User: The target is an L-PSP family endoribonuclease: MANHDLDFTPDLDPDSISSDVIGFNGILVSTQIPVRADGSLELGDITVQSECTLQALKVALERAGSSMDRVMHLTIYLTDMAERAAFNEVYKRFFAKPWPVRAAVGVASLAVEGMRVEVTAMAAKG

The starting binder is an antibody Fv: VH: QVQLVQSGAEVKKPGASVKVSCKASGYTFTDSVINWMRQAPGQGLEWMGWIHVLLGETKYADKFQGRVTFTLDTSISTAYMELSRLRSDDTAVYYCARHLMRFSPAFDYWGQGTLVTVSS VL: DVVMTQSPLSLPVTLGQPASISCRSSQSVVLNEEFSSLHWYLQKPGQSPQLLIYKISKRASGVPDRFSGSGSGTDFTLKISRVEAEDVGVYYCMQQLQSTATFGQGTKLEIK

In silico complex, binder last:
């Protein structure tokens, strides 16, 4: 085991300083940004960035033995809170009842210029 | 050790199709995107497209749209490239290569290449 | 489409001397350190290409430290501090910032 008490998806990028998903005691944590299936960054409007980000989360959780319906908490970082309603319309396509616990937070900027959304999720494995 | 092993050389007539295989080993196949390139004799590298192994999504270079198809058999960790309606200028060495799905789409491992010869 | 232009296309070098290869992109291929989609490959005679430098300046596994990459924005350089006989081959720069990849024309390095 590479990390003693942690479950994680193997990191294939040797220069990465972050993990895609980390798990401990049946709880997974993942932070996702609007990255397309091929690893390129999506910098369109909030709707396409939200779709891209939530799709990346779905893939990451499924690779780690979880699913979107096992997400317990979702923290949503937005660079423009006026765009929250548009994010919510996309969100409703990825989640259903019972809804995860949520926090939506406005921030001045995110790590890459043009990035509008980032999410952090806590999910139950299994 | 990471390996991509391709099928053997092929000789085809114009109008036929060819299907090249690329078998991956030494890593989790579903973690990768498989890219396809070709190289005509004495020429540079030309990108043909990719297939995302986990999702099955594809992207084809415009030049090959409508003639090329990428498929997978994940049970044997194998990707396939099929090129139809072959012409003599499709004669090339065809390569598969992987890249990691995170933020670093460099082709870190390549197959040995498959020579496809199209002759009348 | 992003066009990648290499120079020179032919590079004869004396053993033990330095070499430098230029690559220019028609658009920026760098957003930040993580999204620096400029890579270099070496294709030795009779072989498939191999990754040499990724993300502008990072050496792939097993690549000697005489190889270095640099650049930003649209202008990139691969340097070899002391050319050895095993360095013969064709060098390609490549970008894949968006979903599509494009290669430079190649620079053939040979010993004179």
């Amino acid at each position: 085991m590479a990390n003693h008490d942690l479950d994680f998806t193997p990191d294939l990028d040797p220069d990465s300083i972050s993990s895609d998903v980390i798990g401990f005691n049946g709880i997974l944590v993942s932070t996702q940004i609007p990255v397309r299936a091929d690893g390129s960054l999506e910098l369109g409007d909030i709707t396409v960035q939200s779709e891209c980000t939530l799709q990346a989360l779905k893939v990451a959780l499924e690779r780690a033995g979880s699913s979107m319906d096992r997400v317990m908490h979702l923290t949503i970082y937005l660079t423009d809170m006026a765009e929250r309603a548009a994010f919510n319309e996309v969100y409703k396509r990825f989640f259903a009842k019972p809804w995860p616990v949520r926090a939506a937070v406005g921030v001045a900027s995110l790590a890459v210029e043009g990035m509008r959304v980032e999410v952090t999720a806590m999910a139950a494995k299994g | 050790q990471v390996q991509l092993v391709q099928s053997g050389a092929e000789v085809k007539k114009p109008g036929a199709s060819v299907k090249v295989s690329c078998k991956a080993s030494g890593y989790t196949f579903t973690d990768s995107v498989i890219n396809w390139m070709r190289q005509a004799p004495g020429q540079g590298l030309e990108w043909m497209g990719w297939i995302h192994v986990l999702l099955g999504e594809t992207k084809y270079a415009d030049k090959f749209q409508g003639r090329v198809t990428f498929t997978l058999d994940t049970s044997i960790s194998t990707a396939y490239m099929e090129l139809s309606r072959l012409r003599s200028d499709d004669t090339a060495v065809y390569y598969c290569a992987r890249h990691l799905m995170r933020f670093s789409p460099a082709f870190d491992y390549w197959g040995q290449g498959t020579l496809v010869t199209v002759s009348s | 489409d992003v066009v990648m232009t290499q120079s020179p296309l032919s590079l004869p070098v004396t053993l033990g001397q330095p070499a430098s290869i230029s690559c220019r992109s028609s658009q920026s291929v760098v957003l930040n350190e993580e999204f620096s989609s400029l890579h270099w490959y070496l294709q030795k005679p009779g072989q498939s290409p191999q990754l040499l430098i990724y993300k502008i300046s990072k050496r792939a596994s097993g690549v000697p430290d005489r190889f270095s990459g640099s650049g930003s924005g649209t202008d990139f350089t691969l340097k070899i501090s002391r050319v050895e006989a095993e360095d013969v081959g064709v060098y390609y720069c490549m970008q894949q910032l968006q979903s599509t990849a494009t290669f430079g024309q190649g620079t053939k390095l040979e010993i004179k």

Where do they meet?

Reply: On several target loops and a helical stretch. The loops offer acidic Asp13, Asp15 and Asp38 and nonpolar Ile33, Val35, Ala37 and Leu41, while the helix carries Val59 and Arg63. Numbering is sequential along each chain. All structures and binding outcomes here are computed predictions, not measurements.

User: In which direction does heavy His52 to Val push binding?

Reply: Sharply upward, in the prediction. Both side chains at this CDR-H2 position rest against target Ala37, so compact, nonpolar valine probably just fits that spot better than an imidazole ring. Nearby, heavy Leu54 shifts from target Arg63 to Val59. This variant becomes the parent, the design on which further swaps are made.

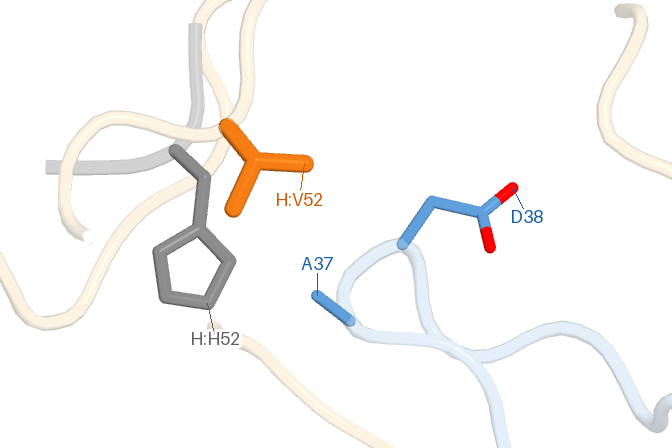
Heavy His52 to Val, with the old side chain gray, the new one orange, and target Ala37 and Asp38 blue. Only one of the repeated predictions is pictured each time, with dashes for its possible hydrogen bonds; the discussion ignores those that don't recur across predictions.

User: Is the heavy Ser104 to Arg variant a weaker or stronger partner for the target?

Reply: Apparently neither, as modelled, so the parent stays. In CDR-H3, serine only grazes target Asp13 and Pro14, whereas arginine forms a salt bridge with Asp13. That gain may be offset elsewhere: heavy Asp31 and Leu100 lose contact with target Leu12, and Asp31 comes near the like charge of target Asp11.

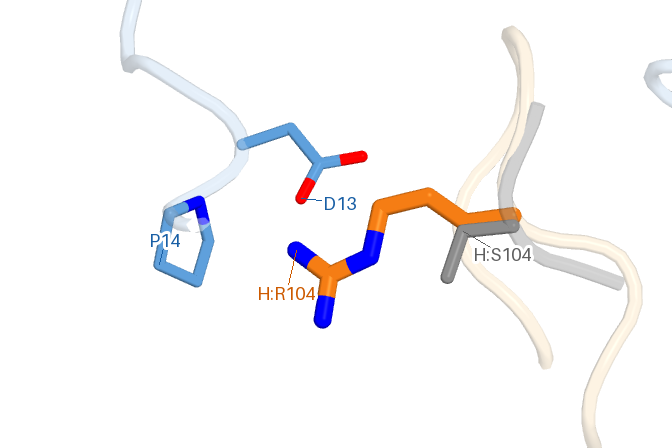
Heavy Ser104 to Arg, beside target Asp13 and Pro14.

User: Is light Lys55 to His an upgrade over the parent for binding?

Reply: No, it's a predicted downgrade. The CDR-L2 lysine makes a salt bridge with target Asp13, but histidine, shorter and mostly uncharged, finds no lasting contact. The contacts gained in the heavy chain seem not to make up for the lost charge pair. Lysine stays.

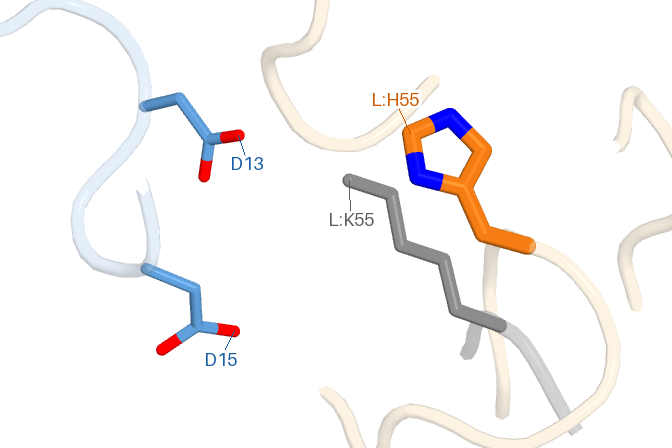
Light Lys55 to His, with target Asp13 and Asp15.

User: Which way does light Phe35 to Ile move binding?

Reply: Steeply downward, as computed. This CDR-L1 phenylalanine lies against a hydrophobic patch of target Ile33, Val35, Leu41 and Val112, and isoleucine keeps no steady hold on it. Being nonpolar is evidently not enough without the ring's reach and breadth. The parent keeps phenylalanine.

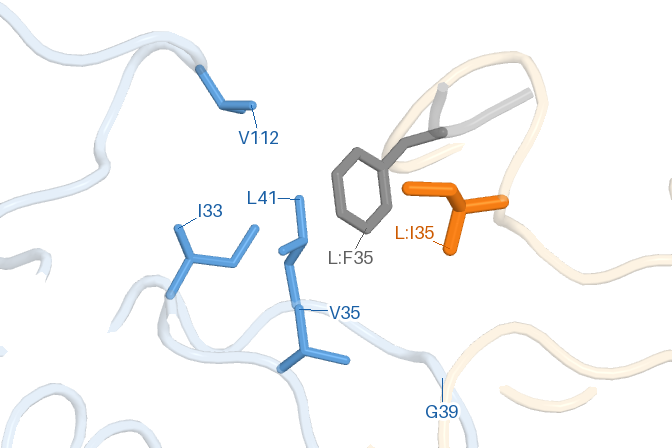
Light Phe35 to Ile, with target Ile33, Val35, Leu41 and Val112.

User: Does heavy Arg102 to Tyr make a weaker or stronger partner?

Reply: Stronger, the prediction suggests. Arginine in this CDR-H3 position has a salt bridge with target Asp20 and a hydrogen bond to Gln32. Tyrosine instead settles against target Val35, Arg36, Ala37, Ala56 and Val59, and its backbone hydrogen-bonds to that of Ala37. Spanning loop and helix with a ring appears to be worth more than the old polar contacts. This is the new parent.

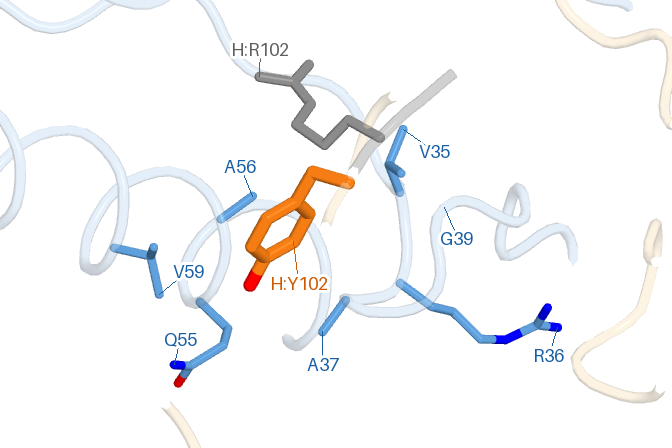
Heavy Arg102 to Tyr, with target Val35, Arg36, Ala37, Ala56 and Val59.

User: Is heavy Leu100 to Ile an upgrade?

Reply: No, it's a sideways move in predicted binding. Either isomer in this CDR-H3 position leans on target Leu12, so the placement of the branch seems to matter little. Leucine remains.

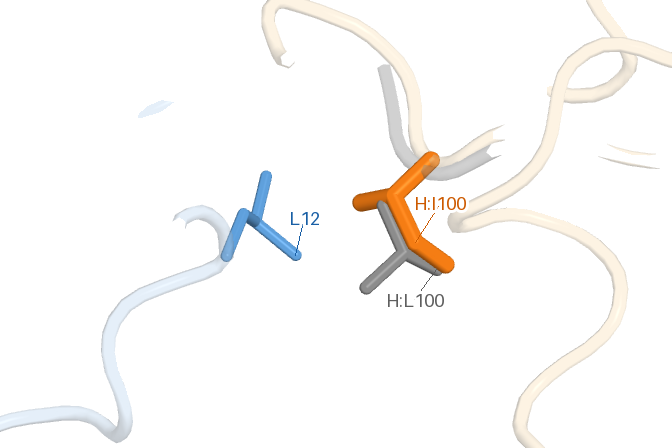
Heavy Leu100 to Ile, beside target Leu12.

User: Where does heavy Val52 to Tyr send binding?

Reply: Far downward, by the prediction. Valine sits against target Ala37, while tyrosine cannot be placed reliably, so there are no new contacts to interpret. Given the earlier round with histidine, a ring may simply be too bulky here. Valine is kept.

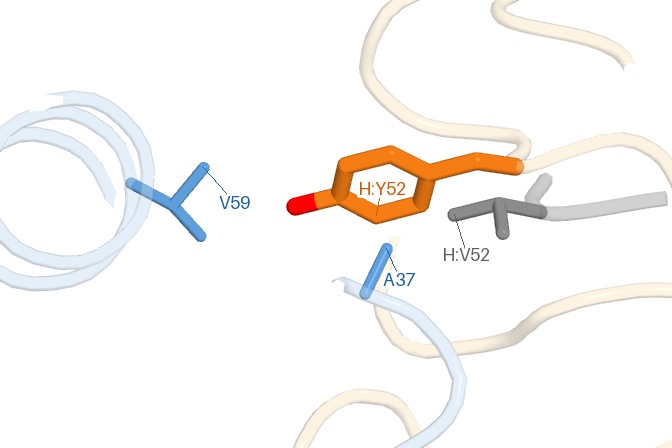
Heavy Val52 to Tyr, with target Ala37 and Val59.

User: Is the heavy Tyr102 to Ile variant weaker or stronger?

Reply: Much weaker, it appears from the model. Tyrosine's packing across loop and helix disappears, along with the backbone hydrogen bond to target Ala37, and isoleucine merely brushes target Asp13 and Arg63. Heavy Phe103 also comes off target Leu12. A short, branched side chain probably cannot fill the ring's place, so tyrosine stays.

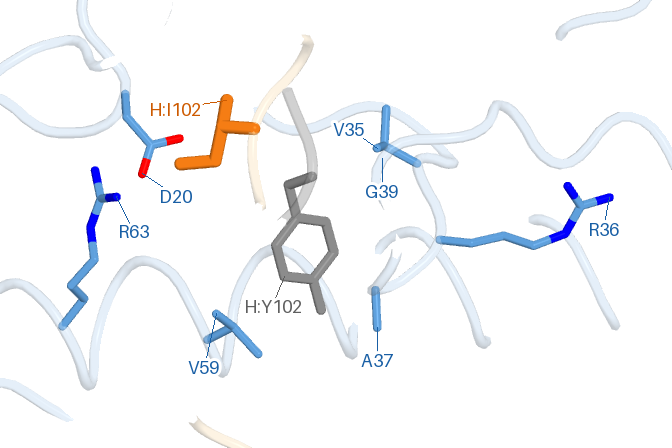
Heavy Tyr102 to Ile, with target Val35, Arg36, Ala37, Val59 and Arg63.

User: Does light Leu97 to Lys improve on the parent?

Reply: No, expected binding is about level. The CDR-L3 leucine only skims target Arg36, Ser40 and Leu41, and lysine has no stable contact, so there is probably little to lose. Light Gln96 gains a hydrogen bond to target Asp38 without evident benefit. The swap is not kept.

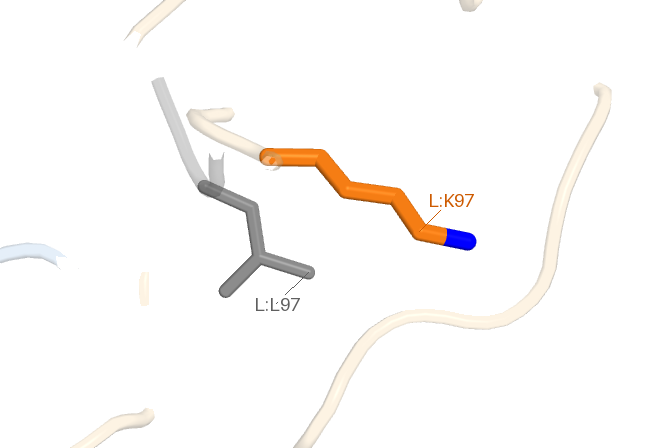
Light Leu97 to Lys, with no target residue near enough to be drawn.

User: In which direction does heavy Leu55 to Val push binding?

Reply: Downward, as modelled. This CDR-H2 leucine lightly touches target Ala37, Gln55 and Val59. The shorter valine no longer reaches Ala37, and heavy Phe103 loses target Leu12. Reach may matter, though such faint contacts do not fully explain the drop. The parent retains leucine.

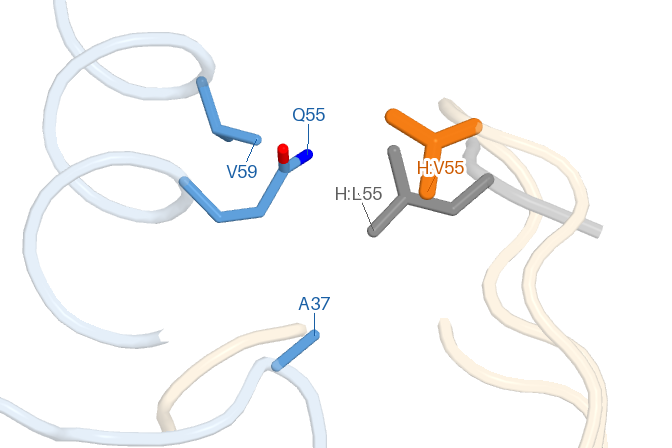
Heavy Leu55 to Val, with target Ala37, Gln55 and Val59.

User: Does light Lys58 to Arg give a weaker or stronger partner?

Reply: Neither, going by the prediction. Lysine in CDR-L2 lies against target Asp15, and arginine touches it more lightly. Both keep a positive charge near the acidic loop, which may be why they fare alike. The parent is unchanged.

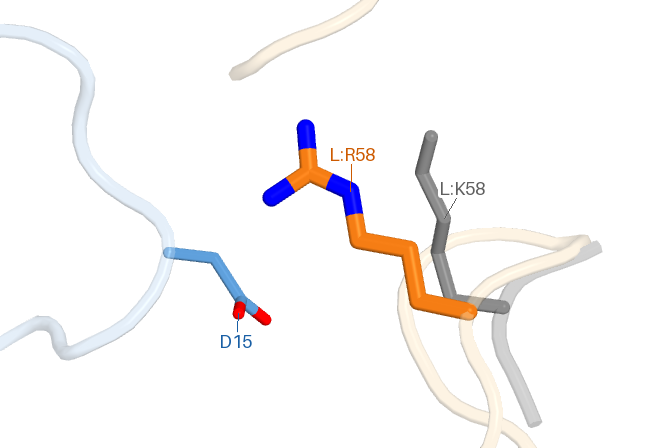
Light Lys58 to Arg, beside target Asp15.

User: Is heavy Val33 to Asn an upgrade for binding?

Reply: No, it's a computed downgrade. The CDR-H1 valine just grazes target Ala37 and Asp38, while asparagine hydrogen-bonds to the Ala37 backbone. Light Lys58 gains a salt bridge with target Asp15, and light Ser99 loses its hydrogen bond to target Arg36. These contacts do not explain the result; perhaps stripping water from the amide costs more than its bond repays. Valine remains.

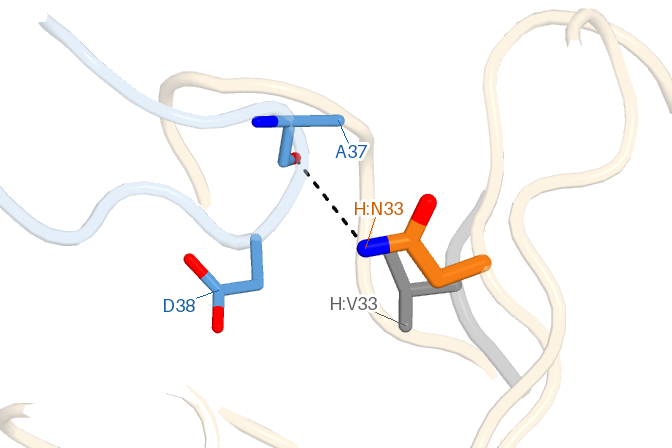
Heavy Val33 to Asn, with target Ala37 and Asp38.

User: Which way does heavy Leu54 to Tyr take binding?

Reply: Upward, in the prediction. The CDR-H2 leucine rests on target Val59. Tyrosine keeps that contact, extends along target Arg63 and hydrogen-bonds to Glu62. A ring tipped with a hydroxyl seems well matched to this partly nonpolar, partly charged helix face. The variant becomes the parent.

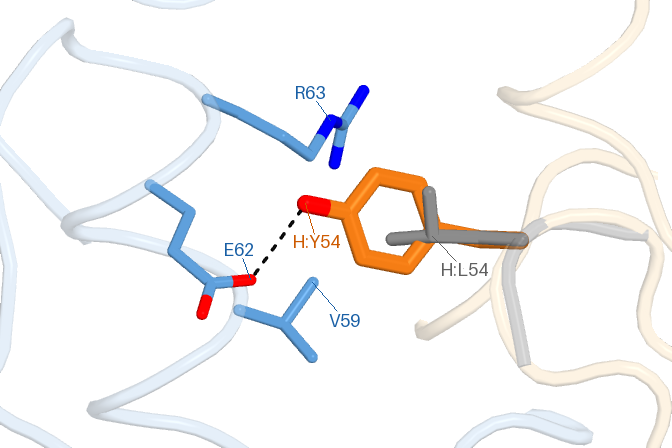
Heavy Leu54 to Tyr, with target Val59, Glu62 and Arg63.

User: Is the heavy Val52 to Leu variant a weaker or stronger partner?

Reply: Weaker, the model suggests. Both residues meet target Ala37, but other contacts shift: heavy Asp31 and Met101 pick up target Leu12 as heavy Phe103 loses it. Since histidine, tyrosine and leucine all trail valine, the likely reason is limited room. Valine stays.

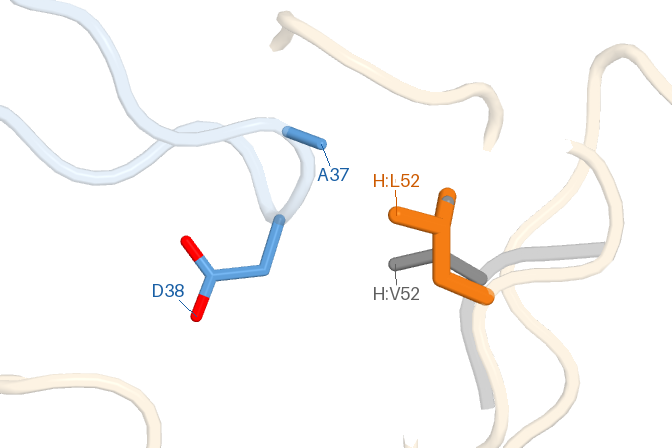
Heavy Val52 to Leu, with target Ala37 and Asp38.

User: Which design comes out best overall?

Reply: The one combining heavy His52 to Val, Arg102 to Tyr and Leu54 to Tyr, with the light chain unchanged. It is predicted to bind far better than the start, and its interface is modelled with confidence.

Its sequence is: VH: QVQLVQSGAEVKKPGASVKVSCKASGYTFTDSVINWMRQAPGQGLEWMGWIVVYLGETKYADKFQGRVTFTLDTSISTAYMELSRLRSDDTAVYYCARHLMYFSPAFDYWGQGTLVTVSS VL: DVVMTQSPLSLPVTLGQPASISCRSSQSVVLNEEFSSLHWYLQKPGQSPQLLIYKISKRASGVPDRFSGSGSGTDFTLKISRVEAEDVGVYYCMQQLQSTATFGQGTKLEIK

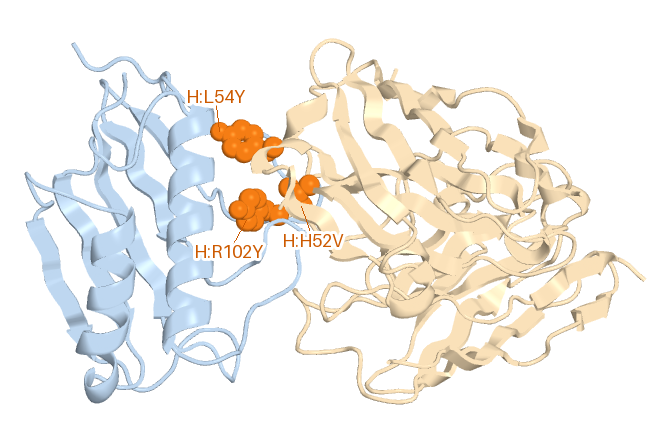
The whole final complex, with the target pale blue, the binder pale orange, and heavy Val52, Tyr54 and Tyr102 as orange spheres.

User: What does this target want from a binder?

Reply: The predictions favor aromatic rings at the main contacts: light Phe35 on the target's hydrophobic patch around Ile33 and Leu41, heavy Tyr102 between the target's Ala37 loop and helix, and heavy Tyr54 along target Val59, Glu62 and Arg63. They also favor a compact valine at heavy 52 against target Ala37, and a positive lysine at light 55 near target Asp13 and Asp15.

They disfavor isoleucine in place of the rings at light 35 or heavy 102, more bulk at heavy 52, a shorter side chain at heavy 55, polar asparagine at heavy 33, and loss of the charge at light 55. Heavy 100 and 104 and light 58 and 97 tolerate the swaps tried but gain nothing. An added hydrogen bond or salt bridge alone is no promise of better predicted binding; the side chain's size and shape also need to suit the spot.